Q: What is the target, and where is the site?

A: It is a pyridine nucleotide-disulfide oxidoreductase from Bacillaceae, possibly a single domain. The site spans a helix and neighbouring strands and loops.

Q: Here is the target sequence: MEETLLDDFKEFLEEYRTSWNSVNPERMSAHQSKDLEVRWANPEAIVSDWGDEEAKQGWNEAYKQYQGRNPEWLFEDVLIEINKQKEGVAVFWVGFKVDGKMTNAKLLFIETFRKENSKWKKIREYVENSFAS

The starting binder is this nanobody: EVQLVESGGGLVQPGGSLRLSCAASGFFFFMATMYWVRQAPGKGLEWVSEIHSFDFEAKYADSVEGRFTISRDNAKNTLYLQMNSLRPEDTAVYYCAKLEGDITEVTEEGISRGQGTLVTVSS

How are candidates compared?

A: Each is set against the incumbent, the best design so far. All structures, and all verdicts on whether binding rises, falls or holds, are computed rather than measured. Numbering is sequential along each chain. Mutations are always in the binder, and the residues they contact are the target's.

Q: What does glutamate in place of Ile103, in CDR3, do?

A: The starting design has no reliable pose, so Ile103's contacts are unknown. The candidate ranks about the same and is dropped. Glu103 only grazes Lys64, probably too lightly to matter alone.

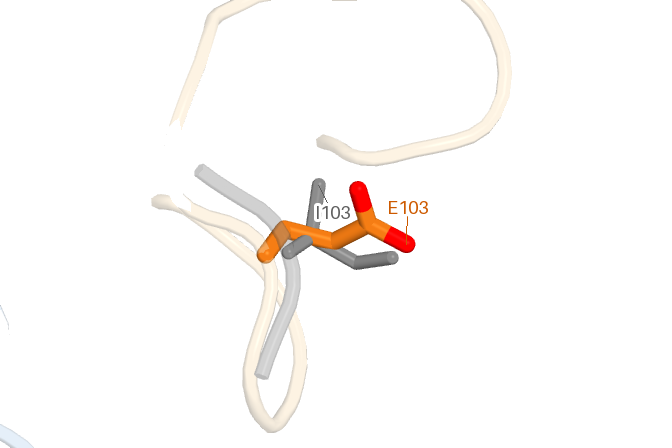
Glutamate in place of Ile103, with old side chains gray, new ones orange and target residues blue, though none is near enough to draw here. Throughout, dashed lines are the polar contacts of just the one model drawn; only those that persist from model to model count as bonds in the text.

Q: And valine in place of Phe28 with histidine in place of Phe30, in CDR1?

A: Neither phenylalanine can be placed reliably. The predicted effect is neutral, so the incumbent stays. Val28 meets Trp50 and Glu54, and His30 meets Trp40, contacts that leave the tie unexplained.

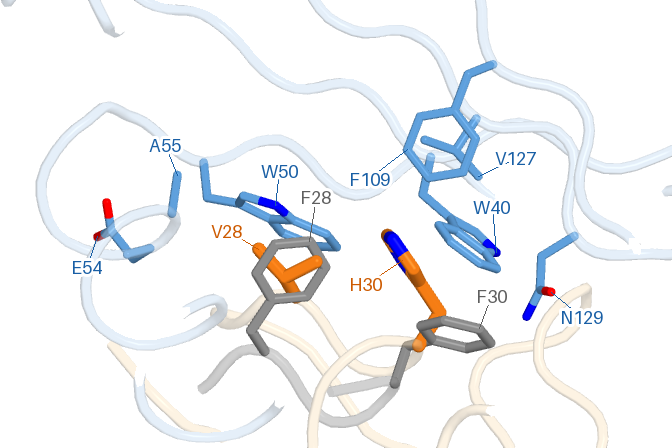
Valine in place of Phe28 and histidine in place of Phe30, near target Trp40, Trp50 and Glu54.

Q: What about isoleucine in place of Phe28 with glutamate in place of Ile103?

A: The old contacts are again unknown. This is a better predicted binder and becomes the incumbent. Ile28 rests on Trp50 and Glu54, while Glu103 grazes Lys64. Since Glu103 alone changes little, isoleucine's fit probably matters, perhaps jointly with it.

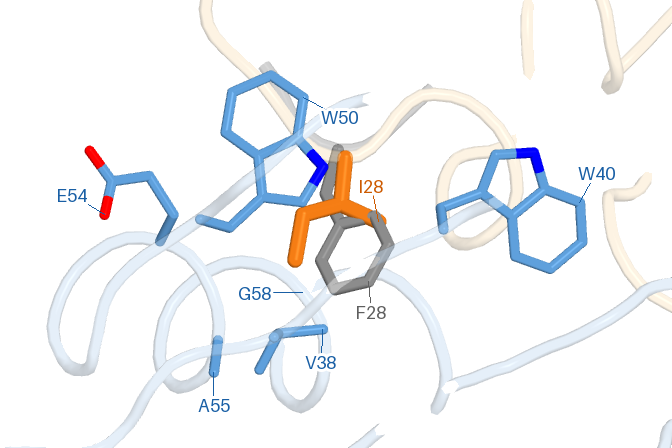
Isoleucine in place of Phe28, near target Trp40, Trp50 and Glu54.

Q: Tyrosine in place of Phe27, arginine in place of Ser53 and glutamine in place of Phe56?

A: In CDR1, Phe27 skims Trp50. In CDR2, Ser53 hydrogen-bonds to Gln65 and Phe56 lies against Phe131. The candidate ranks far lower and has no dependable pose. Crowding by arginine or lost aromatic packing could be responsible.

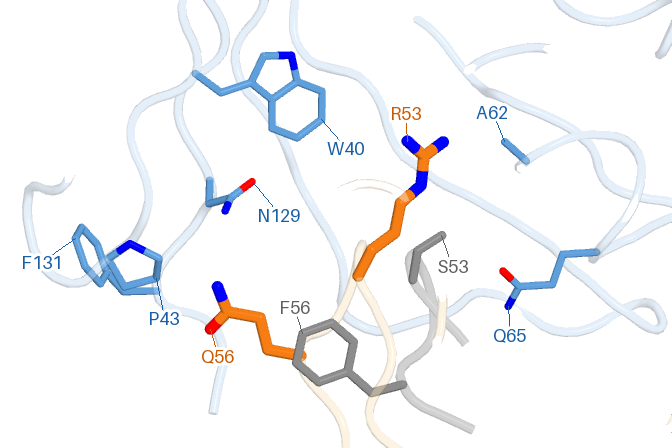
Arginine in place of Ser53 and glutamine in place of Phe56, near target Gln65 and Phe131.

Q: Glutamine in place of Met31 and phenylalanine in place of Asp55?

A: Met31, in CDR1, lies along the helix at Gly58, Trp59 and Ala62, its backbone bonding to Ala62 and Gln65. Asp55, in CDR2, hydrogen-bonds to Tyr66 and touches Phe96 and Thr103. The predicted effect is strongly negative, and no trustworthy pose remains. Either mutation may mismatch its surroundings, one adding polarity and the other removing it.

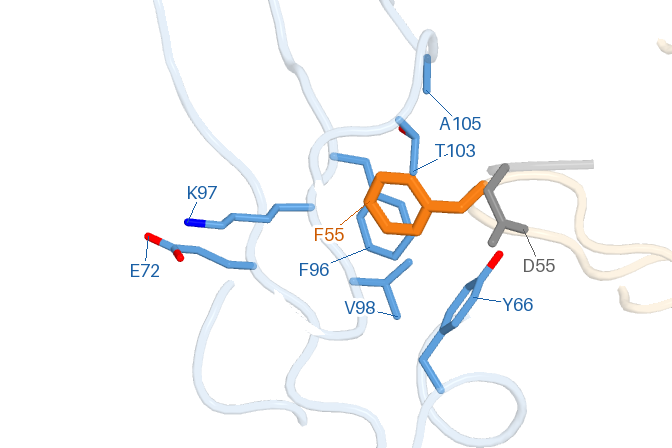
Phenylalanine in place of Asp55, overlaid on the incumbent's pose near target Tyr66, Phe96 and Thr103.

Q: How does glycine in place of Phe30 fare?

A: Phe30 presses against Trp40 and Leu107. The candidate ranks far higher and is the new incumbent. Gly30 hardly reaches Trp40, but binder Thr33 gains a backbone hydrogen bond to Gln65, binder Asn77 bonds to Ser48, and binder Phe56 meets Ala132. Binder His52 loses its bond to Arg69. Less bulk or more flexibility probably lets the loops settle better.

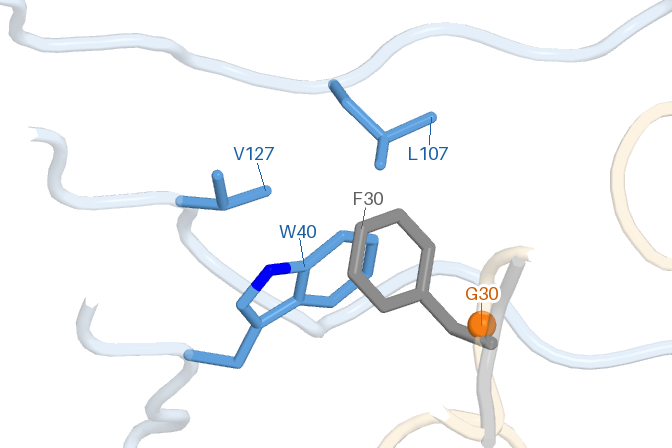
Glycine in place of Phe30, near target Trp40, Leu107 and Val127.

Q: Alanine in place of Thr33, leucine in place of Phe54 and glutamine in place of Glu100, one in each CDR?

A: Thr33 hydrogen-bonds to Gln65, Phe54 contacts Ala62, Tyr66, Trp73 and Phe96, and Glu100 brushes Lys64. The predicted effect is positive, and all three carry forward. Ala33 touches Gln65 without hydrogen bonds, Leu54 keeps the aromatic partners, and Gln100 stays marginal. Binder Asp55 leaves Phe96 and gains a salt bridge to Arg69. Smaller side chains may permit that shift, but no single mutation can be credited.

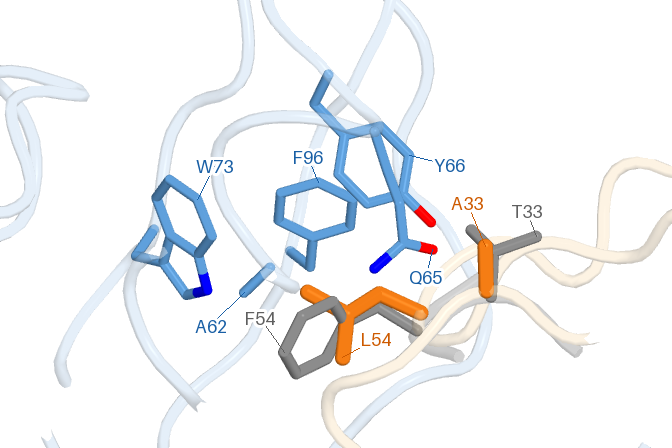
Leucine in place of Phe54 and alanine in place of Thr33, near target Gln65, Tyr66, Trp73 and Phe96.

Q: Tryptophan in place of Phe27, phenylalanine in place of Asp55 and aspartate in place of Leu99?

A: Phe27 skims Trp50, Asp55 bonds to Tyr66 and Arg69, and Leu99 in CDR3 leans on Lys64. This is a much poorer predicted binder, with no reliable placement. Both candidates carrying Phe55 lose their pose, which suggests, without isolating it, a need for aspartate's polar bonds.

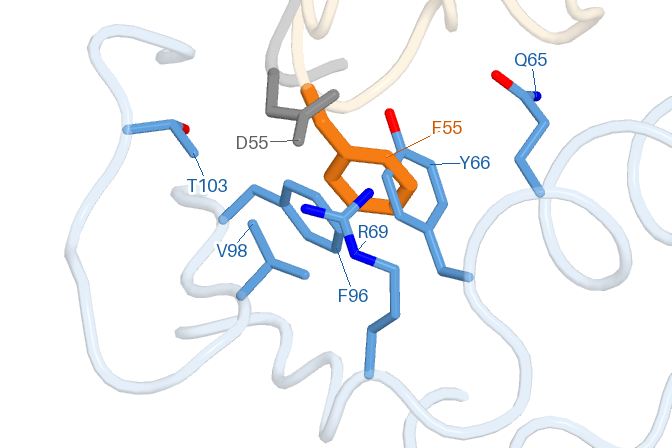
Phenylalanine in place of Asp55, overlaid on the incumbent's pose near target Tyr66 and Arg69.

Q: Methionine in place of Gly26, histidine in place of Lys98 and tryptophan in place of Leu99?

A: Gly26 in CDR1 just reaches Trp50. In CDR3, Lys98 forms a salt bridge with Glu61 and Leu99 touches Lys64. The candidate ranks worse. Met26 and Trp99 keep the same partners, while His98 hydrogen-bonds to Glu61. The lost charge pair may be the cost, though binder Ala32 and Phe56 also lose contacts.

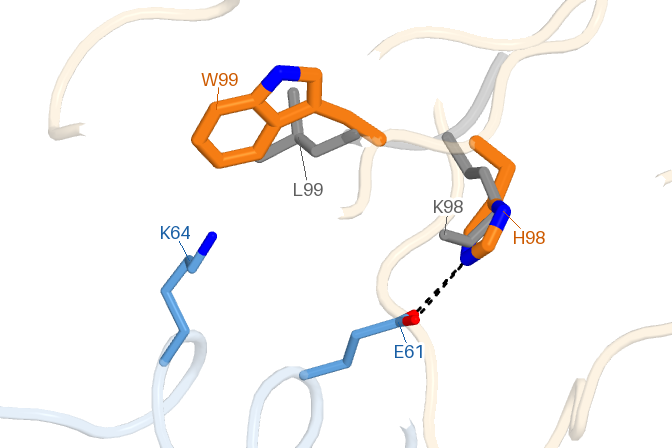
Histidine in place of Lys98 and tryptophan in place of Leu99, near target Glu61 and Lys64.

Q: What of tyrosine in place of Gly26 with glutamine in place of Asp55?

A: Gly26 grazes Trp50, and Asp55 holds Tyr66 and Arg69. The predicted effect is negative. Tyr26 stays peripheral, while Gln55 touches Tyr66, Phe96 and Thr103 without the hydrogen bonds or salt bridge. The missing carboxylate is the likelier cause.

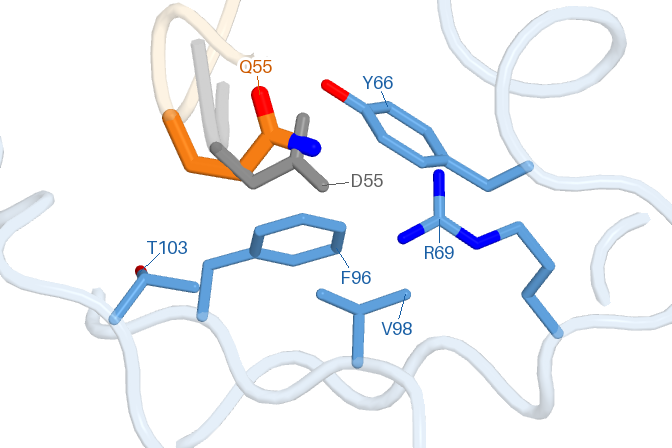
Glutamine in place of Asp55, near target Tyr66, Arg69 and Phe96.

Q: Phenylalanine in place of Ile28 and glutamate in place of Ala33?

A: Ile28 now sits against Trp40 and Trp50, and Ala33 against Gln65. This one ranks far worse. Phe28 additionally reaches Val38, Ala55 and Gly58, and Glu33 still touches Gln65, but binder Met31 loses its backbone bond to Ala62. The added bulk plausibly displaces CDR1 from the helix.

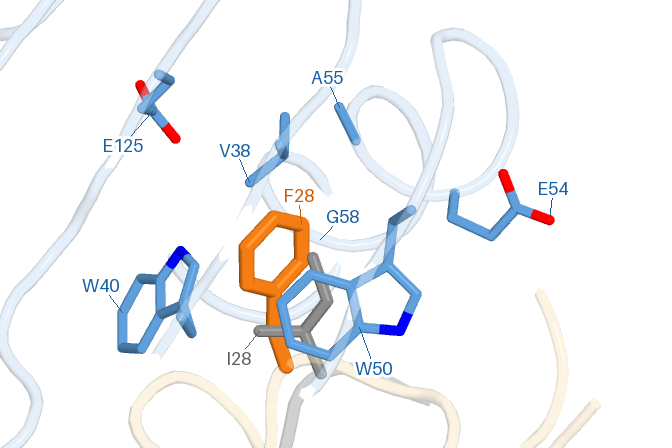
Phenylalanine in place of Ile28, near target Val38, Trp40 and Trp50.

Q: And tyrosine in place of Glu57, in CDR2?

A: Glu57 forms a salt bridge with Arg69. The ranking is essentially unchanged, and the incumbent stays. Tyr57 lies against Arg69, so packing may make up for the charge pair.

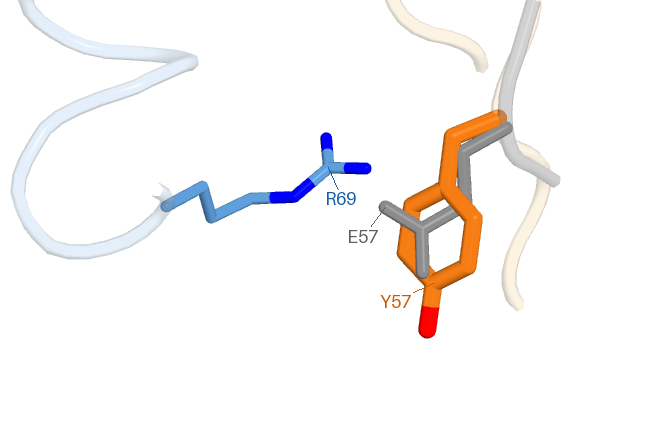
Tyrosine in place of Glu57, near target Arg69.

Q: Tyrosine in place of both Phe27 and Ala33?

A: Phe27 skims Trp50, and Ala33 touches Gln65. The result is a far poorer predicted binder. Tyr27 remains marginal. Tyr33 hydrogen-bonds to Gln65 and Arg69, yet binder Met31 loses its backbone bonds to the helix. The large ring seems to make its contacts at the loop's expense.

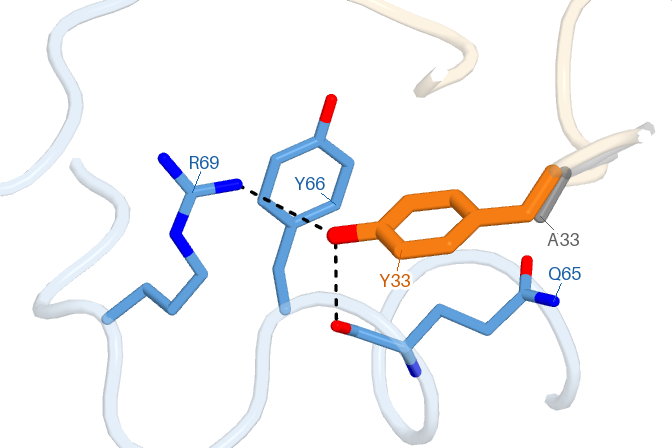
Tyrosine in place of Ala33, near target Gln65, Tyr66 and Arg69.

Q: Lysine in place of Ala33 and phenylalanine in place of Ser53?

A: Both old residues meet Gln65, serine through hydrogen bonds. The candidate ranks much lower. Lys33 touches Gln65, and Phe53 spreads over Ala62, Gln65 and Tyr66 without serine's side-chain bond. Binder Met31 again loses its bond to Ala62, suggesting crowding.

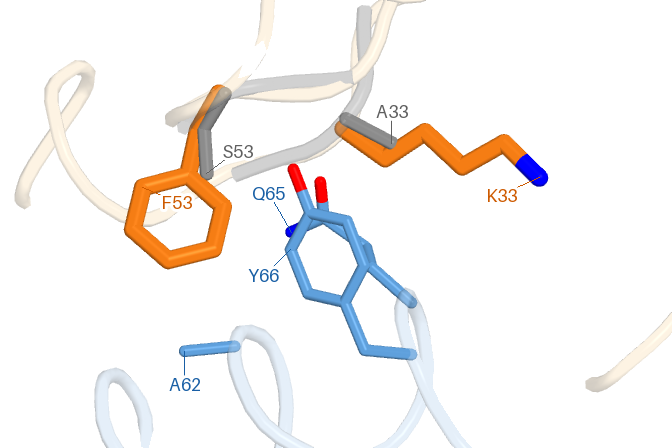
Phenylalanine in place of Ser53 and lysine in place of Ala33, near target Ala62, Gln65 and Tyr66.

Q: What happens with glycine in place of Leu54?

A: Leu54 nestles among Tyr66, Trp73 and Phe96. The predicted effect is negative. Gly54 keeps the backbone bond to Tyr66 but none of the packing, so this aromatic patch appears to need a hydrophobic side chain.

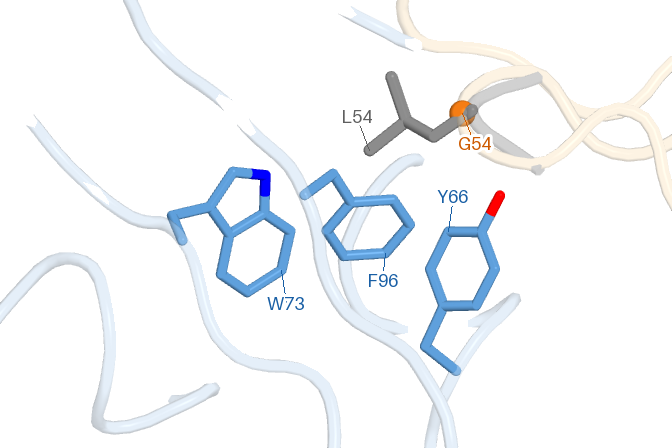
Glycine in place of Leu54, near target Tyr66, Trp73 and Phe96.

Q: Serine in place of Phe27 and asparagine in place of Phe56?

A: Phe27 grazes Trp50, while Phe56 covers Phe131, Ala132 and Ser133. This candidate ranks far lower. Ser27 stays marginal, Asn56 finds no stable partner, and binder Ile28, Met31 and Arg72 lose contacts. Removing the ring at 56 probably hurts, though Phe27 may also support CDR1.

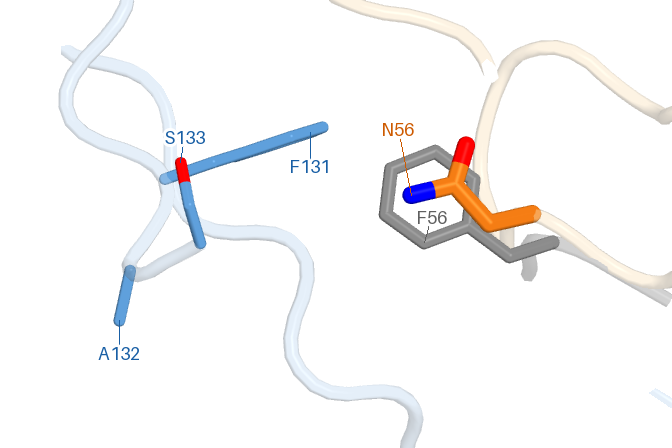
Asparagine in place of Phe56, near target Phe131, Ala132 and Ser133.

Q: Which design comes out best?

A: The incumbent carrying Ile28, Gly30, Ala33, Leu54, Gln100 and Glu103 is a far better predicted binder than the start, with a confidently modelled interface. Its sequence is: EVQLVESGGGLVQPGGSLRLSCAASGFIFGMAAMYWVRQAPGKGLEWVSEIHSLDFEAKYADSVEGRFTISRDNAKNTLYLQMNSLRPEDTAVYYCAKLQGDETEVTEEGISRGQGTLVTVSS

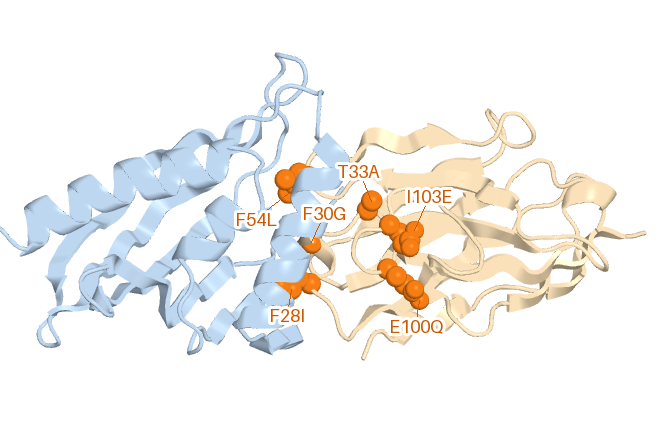
The final complex, with the target pale blue, the binder pale orange and side chains that differ from the start as orange spheres.

Q: What does this target want from a binder?

A: The predictions favor an interface carried mainly by CDR1 and CDR2. In CDR1, that means isoleucine at 28 against Trp40 and Trp50, glycine at 30, Met31 seated on the helix, and a small residue at 33. In CDR2, they favor Ser53 bonded to Gln65, a hydrophobic residue at 54, aspartate at 55 for Tyr66 and Arg69, and an aromatic ring at 56 against Phe131. Binder Lys98 adds a salt bridge to Glu61, while position 57 accepts glutamate or tyrosine.

They disfavor bulk at binder positions 30, 33 and 53, losing the charge at 55, and stripping the packing from 54 or 56, though several of these inferences rest on combined mutations. Extra contacts do not appear to pay when they cost binder Met31 its backbone hold on the helix.